Scientist: The target is a MarR family winged helix-turn-helix transcriptional regulator from Acidimicrobiaceae.

Target sequence: MTTSLSTGRRQADAVRAWRAIRRLAHDPDTLAELRRRGEAKGVTPSVAKALIHLAGEPPEAMRSLAEALRCDSSYVTAVVDHLEQQGLAERRPHPTDRRVKVVVLTEAGRRKAAEITAIVDQPPPAFGQLSAEELHQLVGLLEKLLGDPIGEP

Starting binder sequence: MSEERQSFFNRLYIAMYPDAFKAYLENGDDPEKVKKLVEKLVPPLDAQGFLQMLRNIPEDEVELYRQ

This is the structural model for those sequences.
Amino acid sequence: MTTSLSTGRRQADAVRAWRAIRRLAHDPDTLAELRRRGEAKGVTPSVAKALIHLAGEPPEAMRSLAEALRCDSSYVTAVVDHLEQQGLAERRPHPTDRRVKVVVLTEAGRRKAAEITAIVDQPPPAFGQLSAEELHQLVGLLEKLLGDPIGEP
Amino acid sequence: MSEERQSFFNRLYIAMYPDAFKAYLENGDDPEKVKKLVEKLVPPLDAQGFLQMLRNIPEDEVELYRQ
């Protein structure tokens, strides 16, 4: 009784939980809110991706950036040109090999990257339906599934 | 870049340019047609990024949008 019913119940609830997680990540209301947040901050996906990567890494050469973003060099050049035109990044000589140019964020670029990070970390409005205690318990359950701690915001 | 961060940016591209992603879903077996449609529907800088995203997006992630 307990073992057989327990196992069947566990599998059913696992399927339900998985379906719910997929719905939360991909439902139309969540996608619309993501679009609205990006538009409100004047951020396109190309700019956001580059800024967040550059803010999280030491200065790197253009080729290394292309590899990190999984894109070709002409695209990375276009993105970095755009960032320079907006005053968000600069090409500078590498500190120990002046033949190599590296991309660094300006102070304005770092501020913009922080704004984008806040957008990335903003939970969907549906999370407002949970109490602080329920959110705490949910984090614990998700960390158990992942096998790793979830970093503090 | 982690797979979670990459998935976030995939979702952002799709949220910003849903008609371009629909064009991909409808025409994915014709890469040149997809390229022309994306370049028509998406501003140039993001069109390049969108096309790079389409080359790299896992099929199991694409399937989530067909449901």

All structures and binding effects here are computed, not measured.

The first round is D46S. The binder's Asp46, in helix 4, hydrogen-bonds to the target's Thr44 and Ser46. Is that a predicted upgrade or downgrade?

Colleague: A downgrade. The new serine only grazes those residues, probably too short to keep the bonds. The starting design remains the running best.

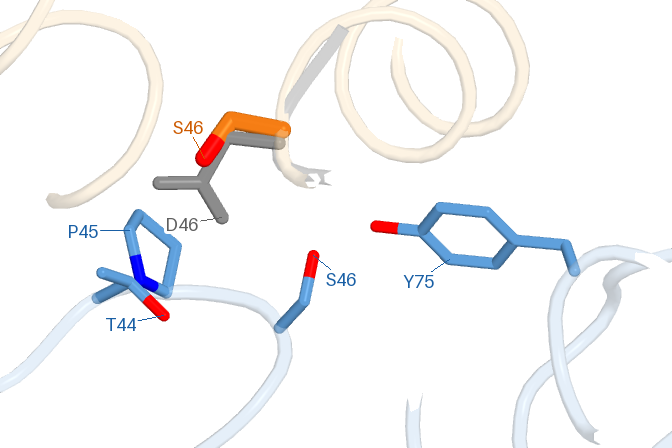
D46S beside the target's Thr44 and Ser46, with the old side chain gray, the new one orange and target residues blue. Only one of the repeated predictions is pictured each time, with dashes for its possible hydrogen bonds; only those that persist from model to model count as bonds in the text.

Scientist: Met16, in binder helix 1, lies against the target's Arg35, Glu39 and Pro45. Which way does predicted affinity move with M16D?

Colleague: Downward. Aspartate keeps only Pro45. A short, charged group seems a poor substitute for methionine's long, nonpolar reach.

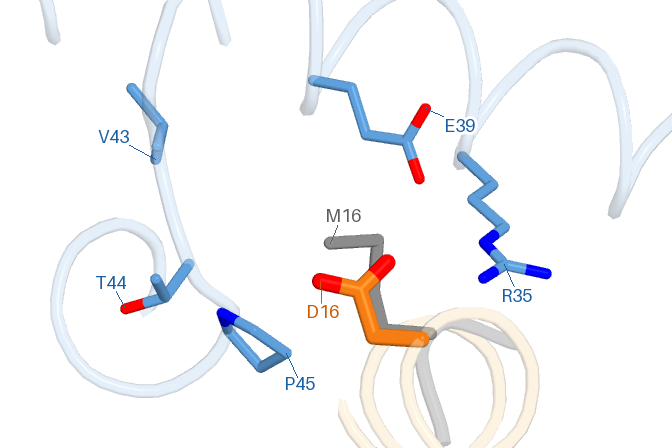
M16D with the target's Arg35, Glu39 and Pro45.

Scientist: The binder's Gln48 rests on the target's Tyr75. Would Q48F make a poorer binder in the model?

Colleague: No, about as good as before. Phenylalanine keeps Tyr75 and adds the target's Asp72, but the ring brings no evident benefit and is not kept.

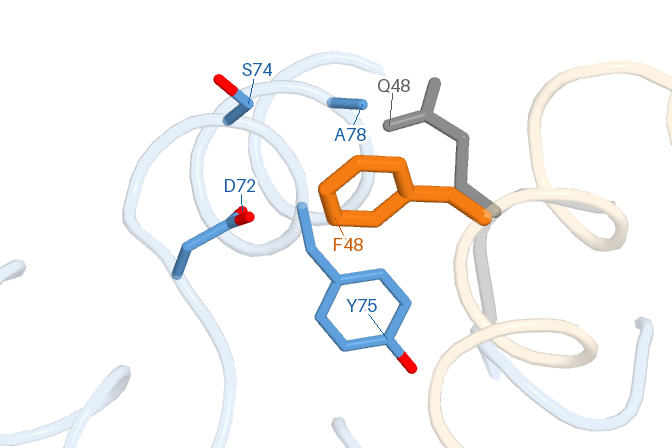
Q48F with the target's Asp72 and Tyr75.

Scientist: The binder's Gly49 just brushes the target's Ser46 and Tyr75. Would you expect G49E to destabilise the complex?

Colleague: Yes, it is predicted to be greatly destabilised. Glutamate forms a salt bridge with the target's Lys49 and meets Tyr75, but the binder's Tyr13 shifts its hydrogen bond from Ser46's side chain to its backbone. There may be little room here.

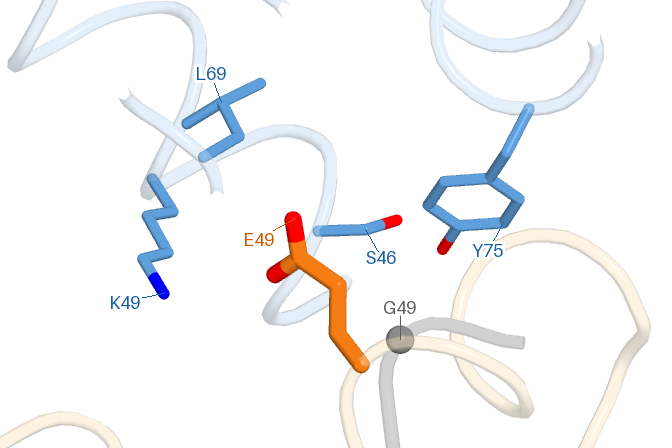
G49E with the target's Ser46, Lys49 and Tyr75.

Scientist: In binder helix 1, Phe9 sits against the target's Ala48, Lys49 and Ile52, and Leu12 against Leu34 and Pro45. How would F9H+L12E change modelled engagement?

Colleague: It weakens sharply, and the binder shifts position. Histidine hydrogen-bonds to the target's Lys49 and Arg70, and glutamate pairs with Lys49. These links apparently cannot replace the nonpolar packing, though neither mutation can be blamed alone.

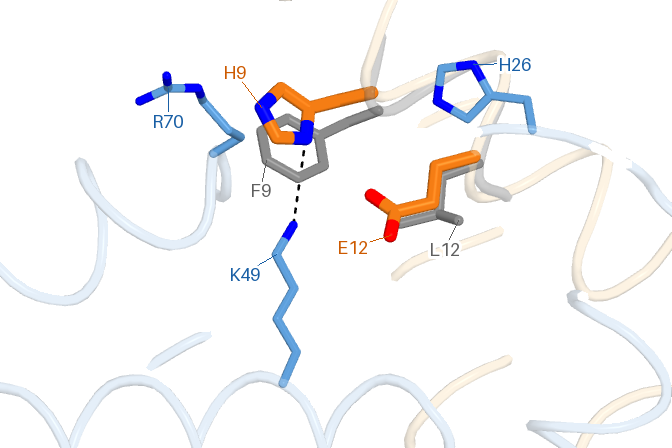
F9H+L12E, with the old binder laid onto the new pose, near the target's His26, Lys49 and Arg70.

Scientist: The binder's Leu45 nestles against the target's Ser46, Ala78, Val79 and His82, while its Gln67 has no lasting contact. Does L45A+Q67R sacrifice predicted binding strength?

Colleague: Yes. Alanine retains just a backbone hydrogen bond to the target's Tyr75, and arginine finds no partner. Losing leucine's bulk is the likelier cause, although the mutations come together.

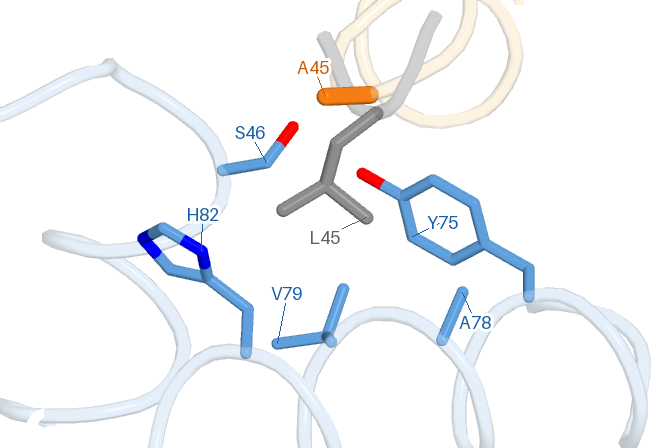
L45A with the target's Tyr75, Ala78, Val79 and His82.

Scientist: Back to the binder's Asp46, bonded to the target's Thr44 and Ser46. Is D46E an upgrade or a downgrade in the predictions?

Colleague: An upgrade, and the new running best. Glutamate preserves the hydrogen bonds, including one to Ser46's backbone, and also lies against the target's Pro45 and Ser46. The extra carbon probably seats the same carboxylate more snugly.

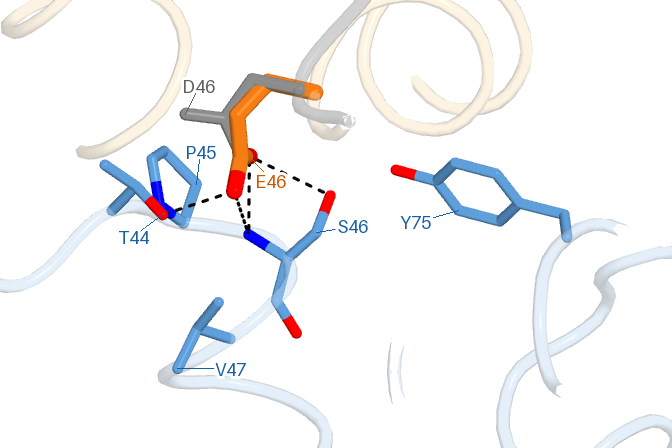
D46E with the target's Thr44, Pro45 and Ser46.

Scientist: M1W+E46H replaces that glutamate and the binder's Met1, which touches the target's Lys49. Where does computed affinity go?

Colleague: Steeply downward. Tryptophan adds the target's His53, but histidine merely touches Thr44, without hydrogen bonds. That loss is the likely cause, though tryptophan may contribute.

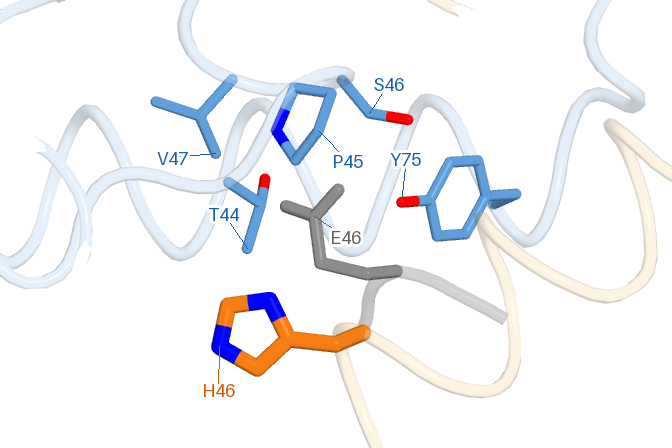
E46H with the target's Thr44 and Ser46.

Scientist: In the running best, Leu12 touches the target's Pro45, and Gln48 bonds to its Asp72 and leans on Tyr75. Suppose L12H+Q48A were present. Is predicted binding poorer?

Colleague: No, much the same, so neither is kept. Histidine reaches the target's Leu34 and Pro45, while alanine holds Tyr75 without the Asp72 bond. Both positions may be tolerant, or the effects may cancel.

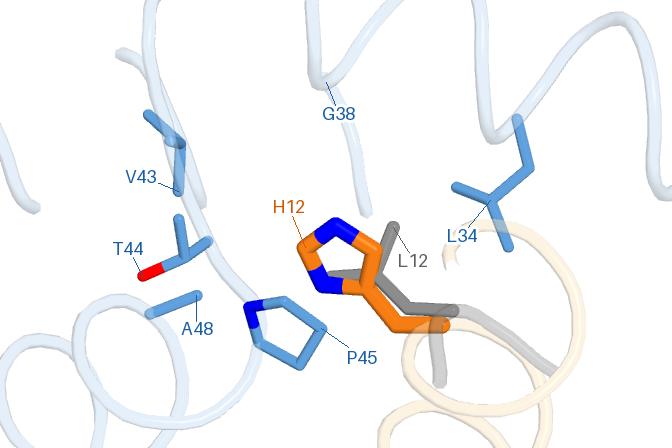
L12H with the target's Leu34 and Pro45.

Scientist: Would you expect F9R, replacing the binder's ring against the target's Ala48, Lys49 and Ile52, to destabilise the complex?

Colleague: Yes, it is likely destabilised. Arginine keeps Lys49 and bonds to the target's Ala68 backbone, but gives up Ala48 and Ile52. As the earlier histidine suggested, this patch seems to prefer a nonpolar partner.

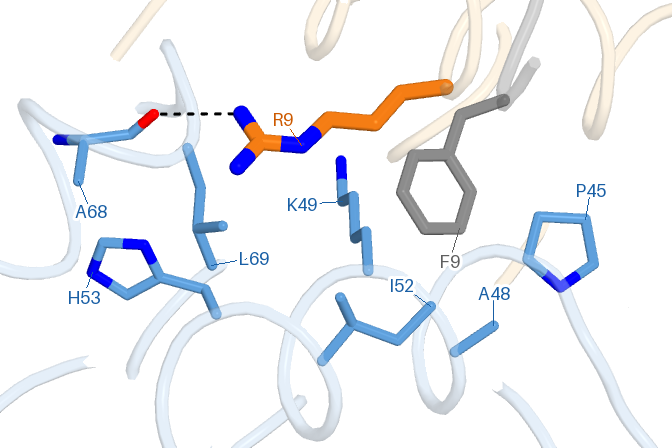
F9R with the target's Ala48, Lys49, Ile52 and Ala68.

Scientist: The binder's Gln6 skims the target's Arg70, and its Glu46 bonds to Thr44 and Ser46. What does Q6D+E46S do to modelled engagement?

Colleague: It weakens greatly. Aspartate gains a salt bridge to Arg70, but serine again makes no hydrogen bonds. That fits the first round, although aspartate's own effect is unknown.

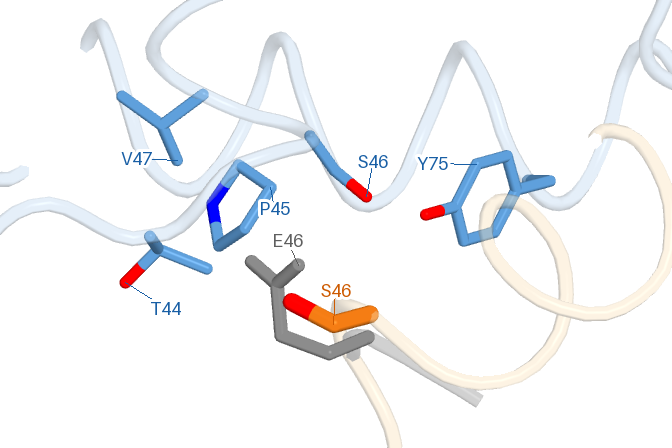
E46S with the target's Thr44, Pro45 and Ser46.

Scientist: The binder's Pro44 has only glancing contact with the target's Tyr75. Does P44Y cost any predicted strength?

Colleague: No, strength is preserved. Tyrosine only brushes Tyr75 and the target's Ala78, so the position looks peripheral. Proline stays.

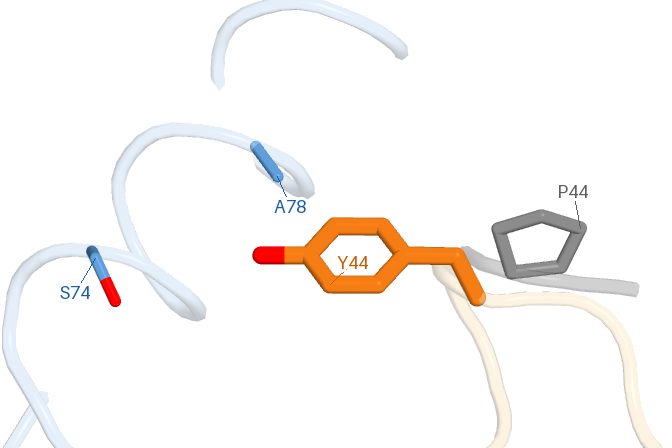
P44Y with the target's Ser74 and Ala78.

Scientist: The binder's Arg5 touches the target's Ile52, and Gln6 is still just skimming Arg70. Is R5Q+Q6H a predicted upgrade or downgrade?

Colleague: An upgrade, and both join the running best. Gln5 has no lasting contact, but His6 hydrogen-bonds to the target's Lys49, Arg70 and Ala68 backbone, and rests against Leu69. The binder's Glu3 also pairs with Arg70. Histidine's ability to donate and accept hydrogen bonds may suit this polar edge, but removing arginine near these positive charges could help too.

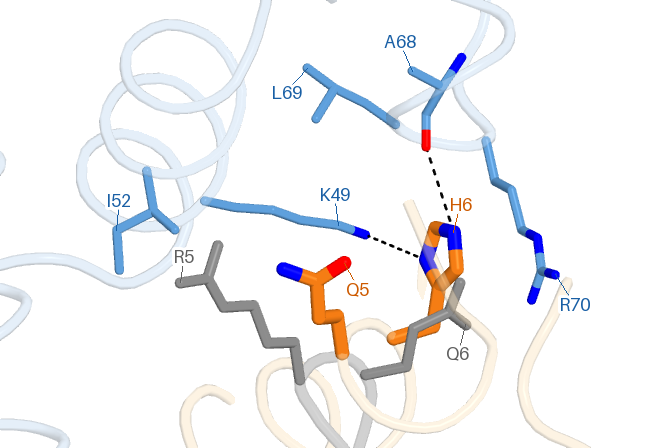
R5Q+Q6H with the target's Lys49, Ile52, Ala68, Leu69 and Arg70.

Scientist: Pro18, in binder helix 2, hardly meets the target's Arg35. Which direction does predicted affinity take with P18R?

Colleague: It stays put. Arginine makes no stable contact, presumably remaining in solvent, and is not carried forward.

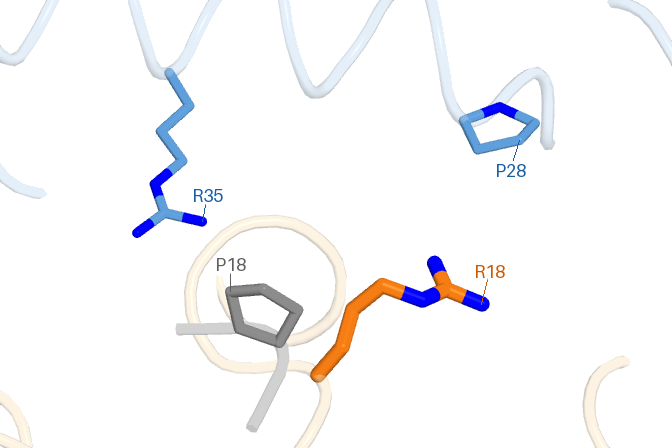
P18R with the target's Pro28 and Arg35.

Scientist: Leu64, in binder helix 5, lies on the target's His26. Would the model make L64F a poorer binder?

Colleague: No, about equal. Phenylalanine meets the same histidine, so either nonpolar side chain seems adequate. Leucine stays.

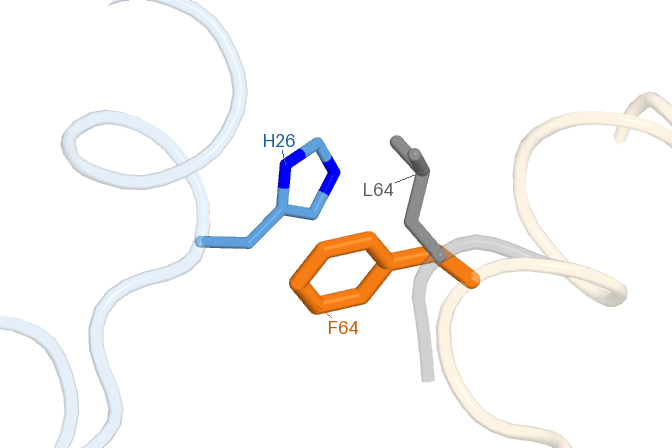
L64F with the target's His26.

Scientist: The binder's Leu12 still touches just the target's Pro45. Would you expect L12F to destabilise the complex?

Colleague: No, it is likely stabilised, giving a new running best. Phenylalanine spans the target's Leu34, Gly38, Val43, Pro45 and Ala48. It probably fills a nonpolar hollow more fully than leucine or the smaller, more polar histidine.

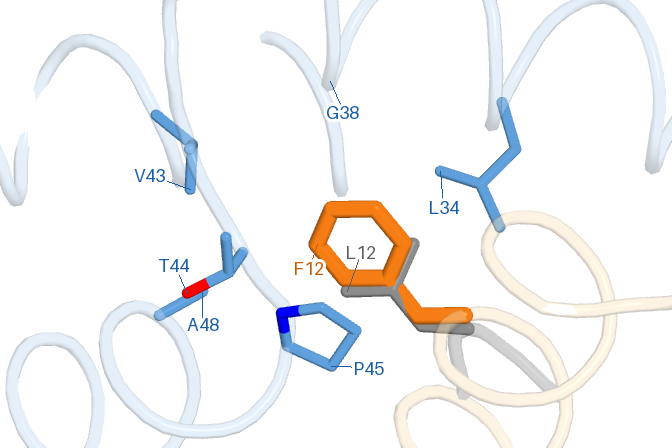
L12F with the target's Leu34, Gly38, Val43, Pro45 and Ala48.

Scientist: The binder's Met16 now lies against the target's Arg35 and Pro45, and its Tyr65 against His26 and Leu31. How would M16E+Y65Q alter predicted engagement?

Colleague: It weakens. Glutamate keeps Pro45 and forms a salt bridge with Arg35, but glutamine loses tyrosine's contacts. Either mutation could be responsible, and the earlier aspartate also argues against an acid at binder position 16.

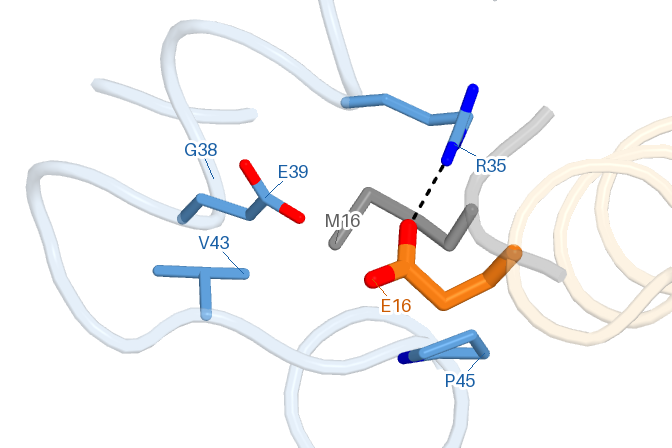
M16E with the target's Arg35, Glu39 and Pro45.

Scientist: The binder's Gln52 touches the target's Cys71 and hydrogen-bonds to Asp72. Does Q52H sacrifice computed strength?

Colleague: No, it is preserved. Histidine lies against Cys71, Asp72 and the target's Tyr75, perhaps trading the bond for comparable packing. Glutamine stays.

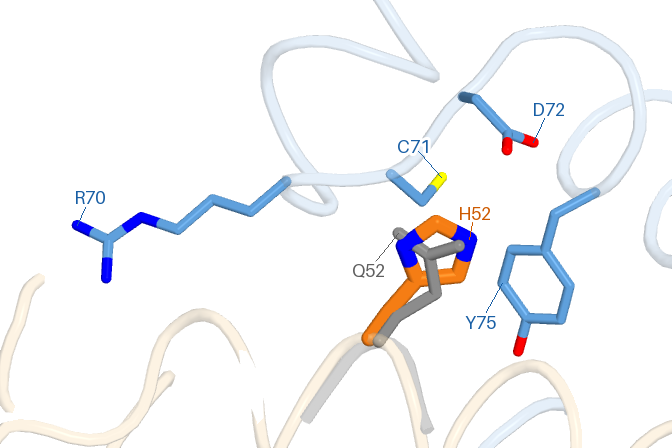
Q52H with the target's Cys71, Asp72 and Tyr75.

Scientist: Which design is best overall?

Colleague: The one carrying R5Q+Q6H+L12F+D46E, predicted to bind far better than the start, with a confidently modelled interface.

Final sequence: MSEEQHSFFNRFYIAMYPDAFKAYLENGDDPEKVKKLVEKLVPPLEAQGFLQMLRNIPEDEVELYRQ

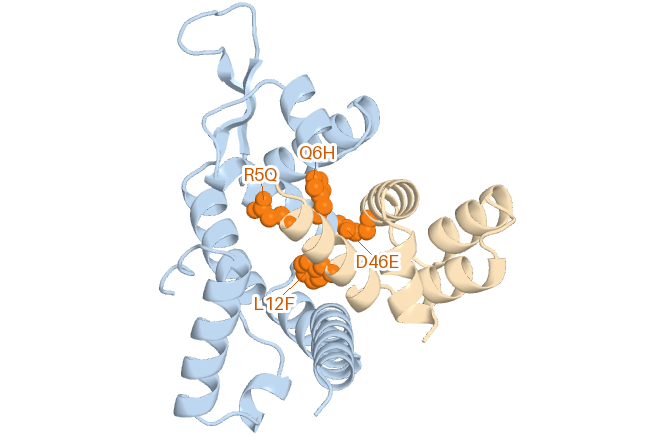
The final complex, with the target pale blue, the binder pale orange and side chains that differ from the start as orange spheres.

Scientist: So what does this target want from a binder?

Colleague: The predictions favor nonpolar packing from binder helix 1: Phe9 against the target's Ala48 and Ile52, Phe12 in the hollow by Leu34 and Pro45, and Met16 across Arg35 and Pro45. From helix 4, they favor a carboxylate at position 46, preferably glutamate, bonded to the target's Thr44 and Ser46, and probably a bulky Leu45 against Ala78, Val79 and His82. The binder's His6, together with Gln5, suits the edge around the target's Lys49 and Arg70.

Binder positions 18, 44, 48, 52 and 64 tolerate the replacements tried. The predictions argue against glutamate in place of the binder's Gly49, against losing the carboxylate at 46, and against trading nonpolar packing for charge. A new salt bridge is no guarantee of better predicted binding.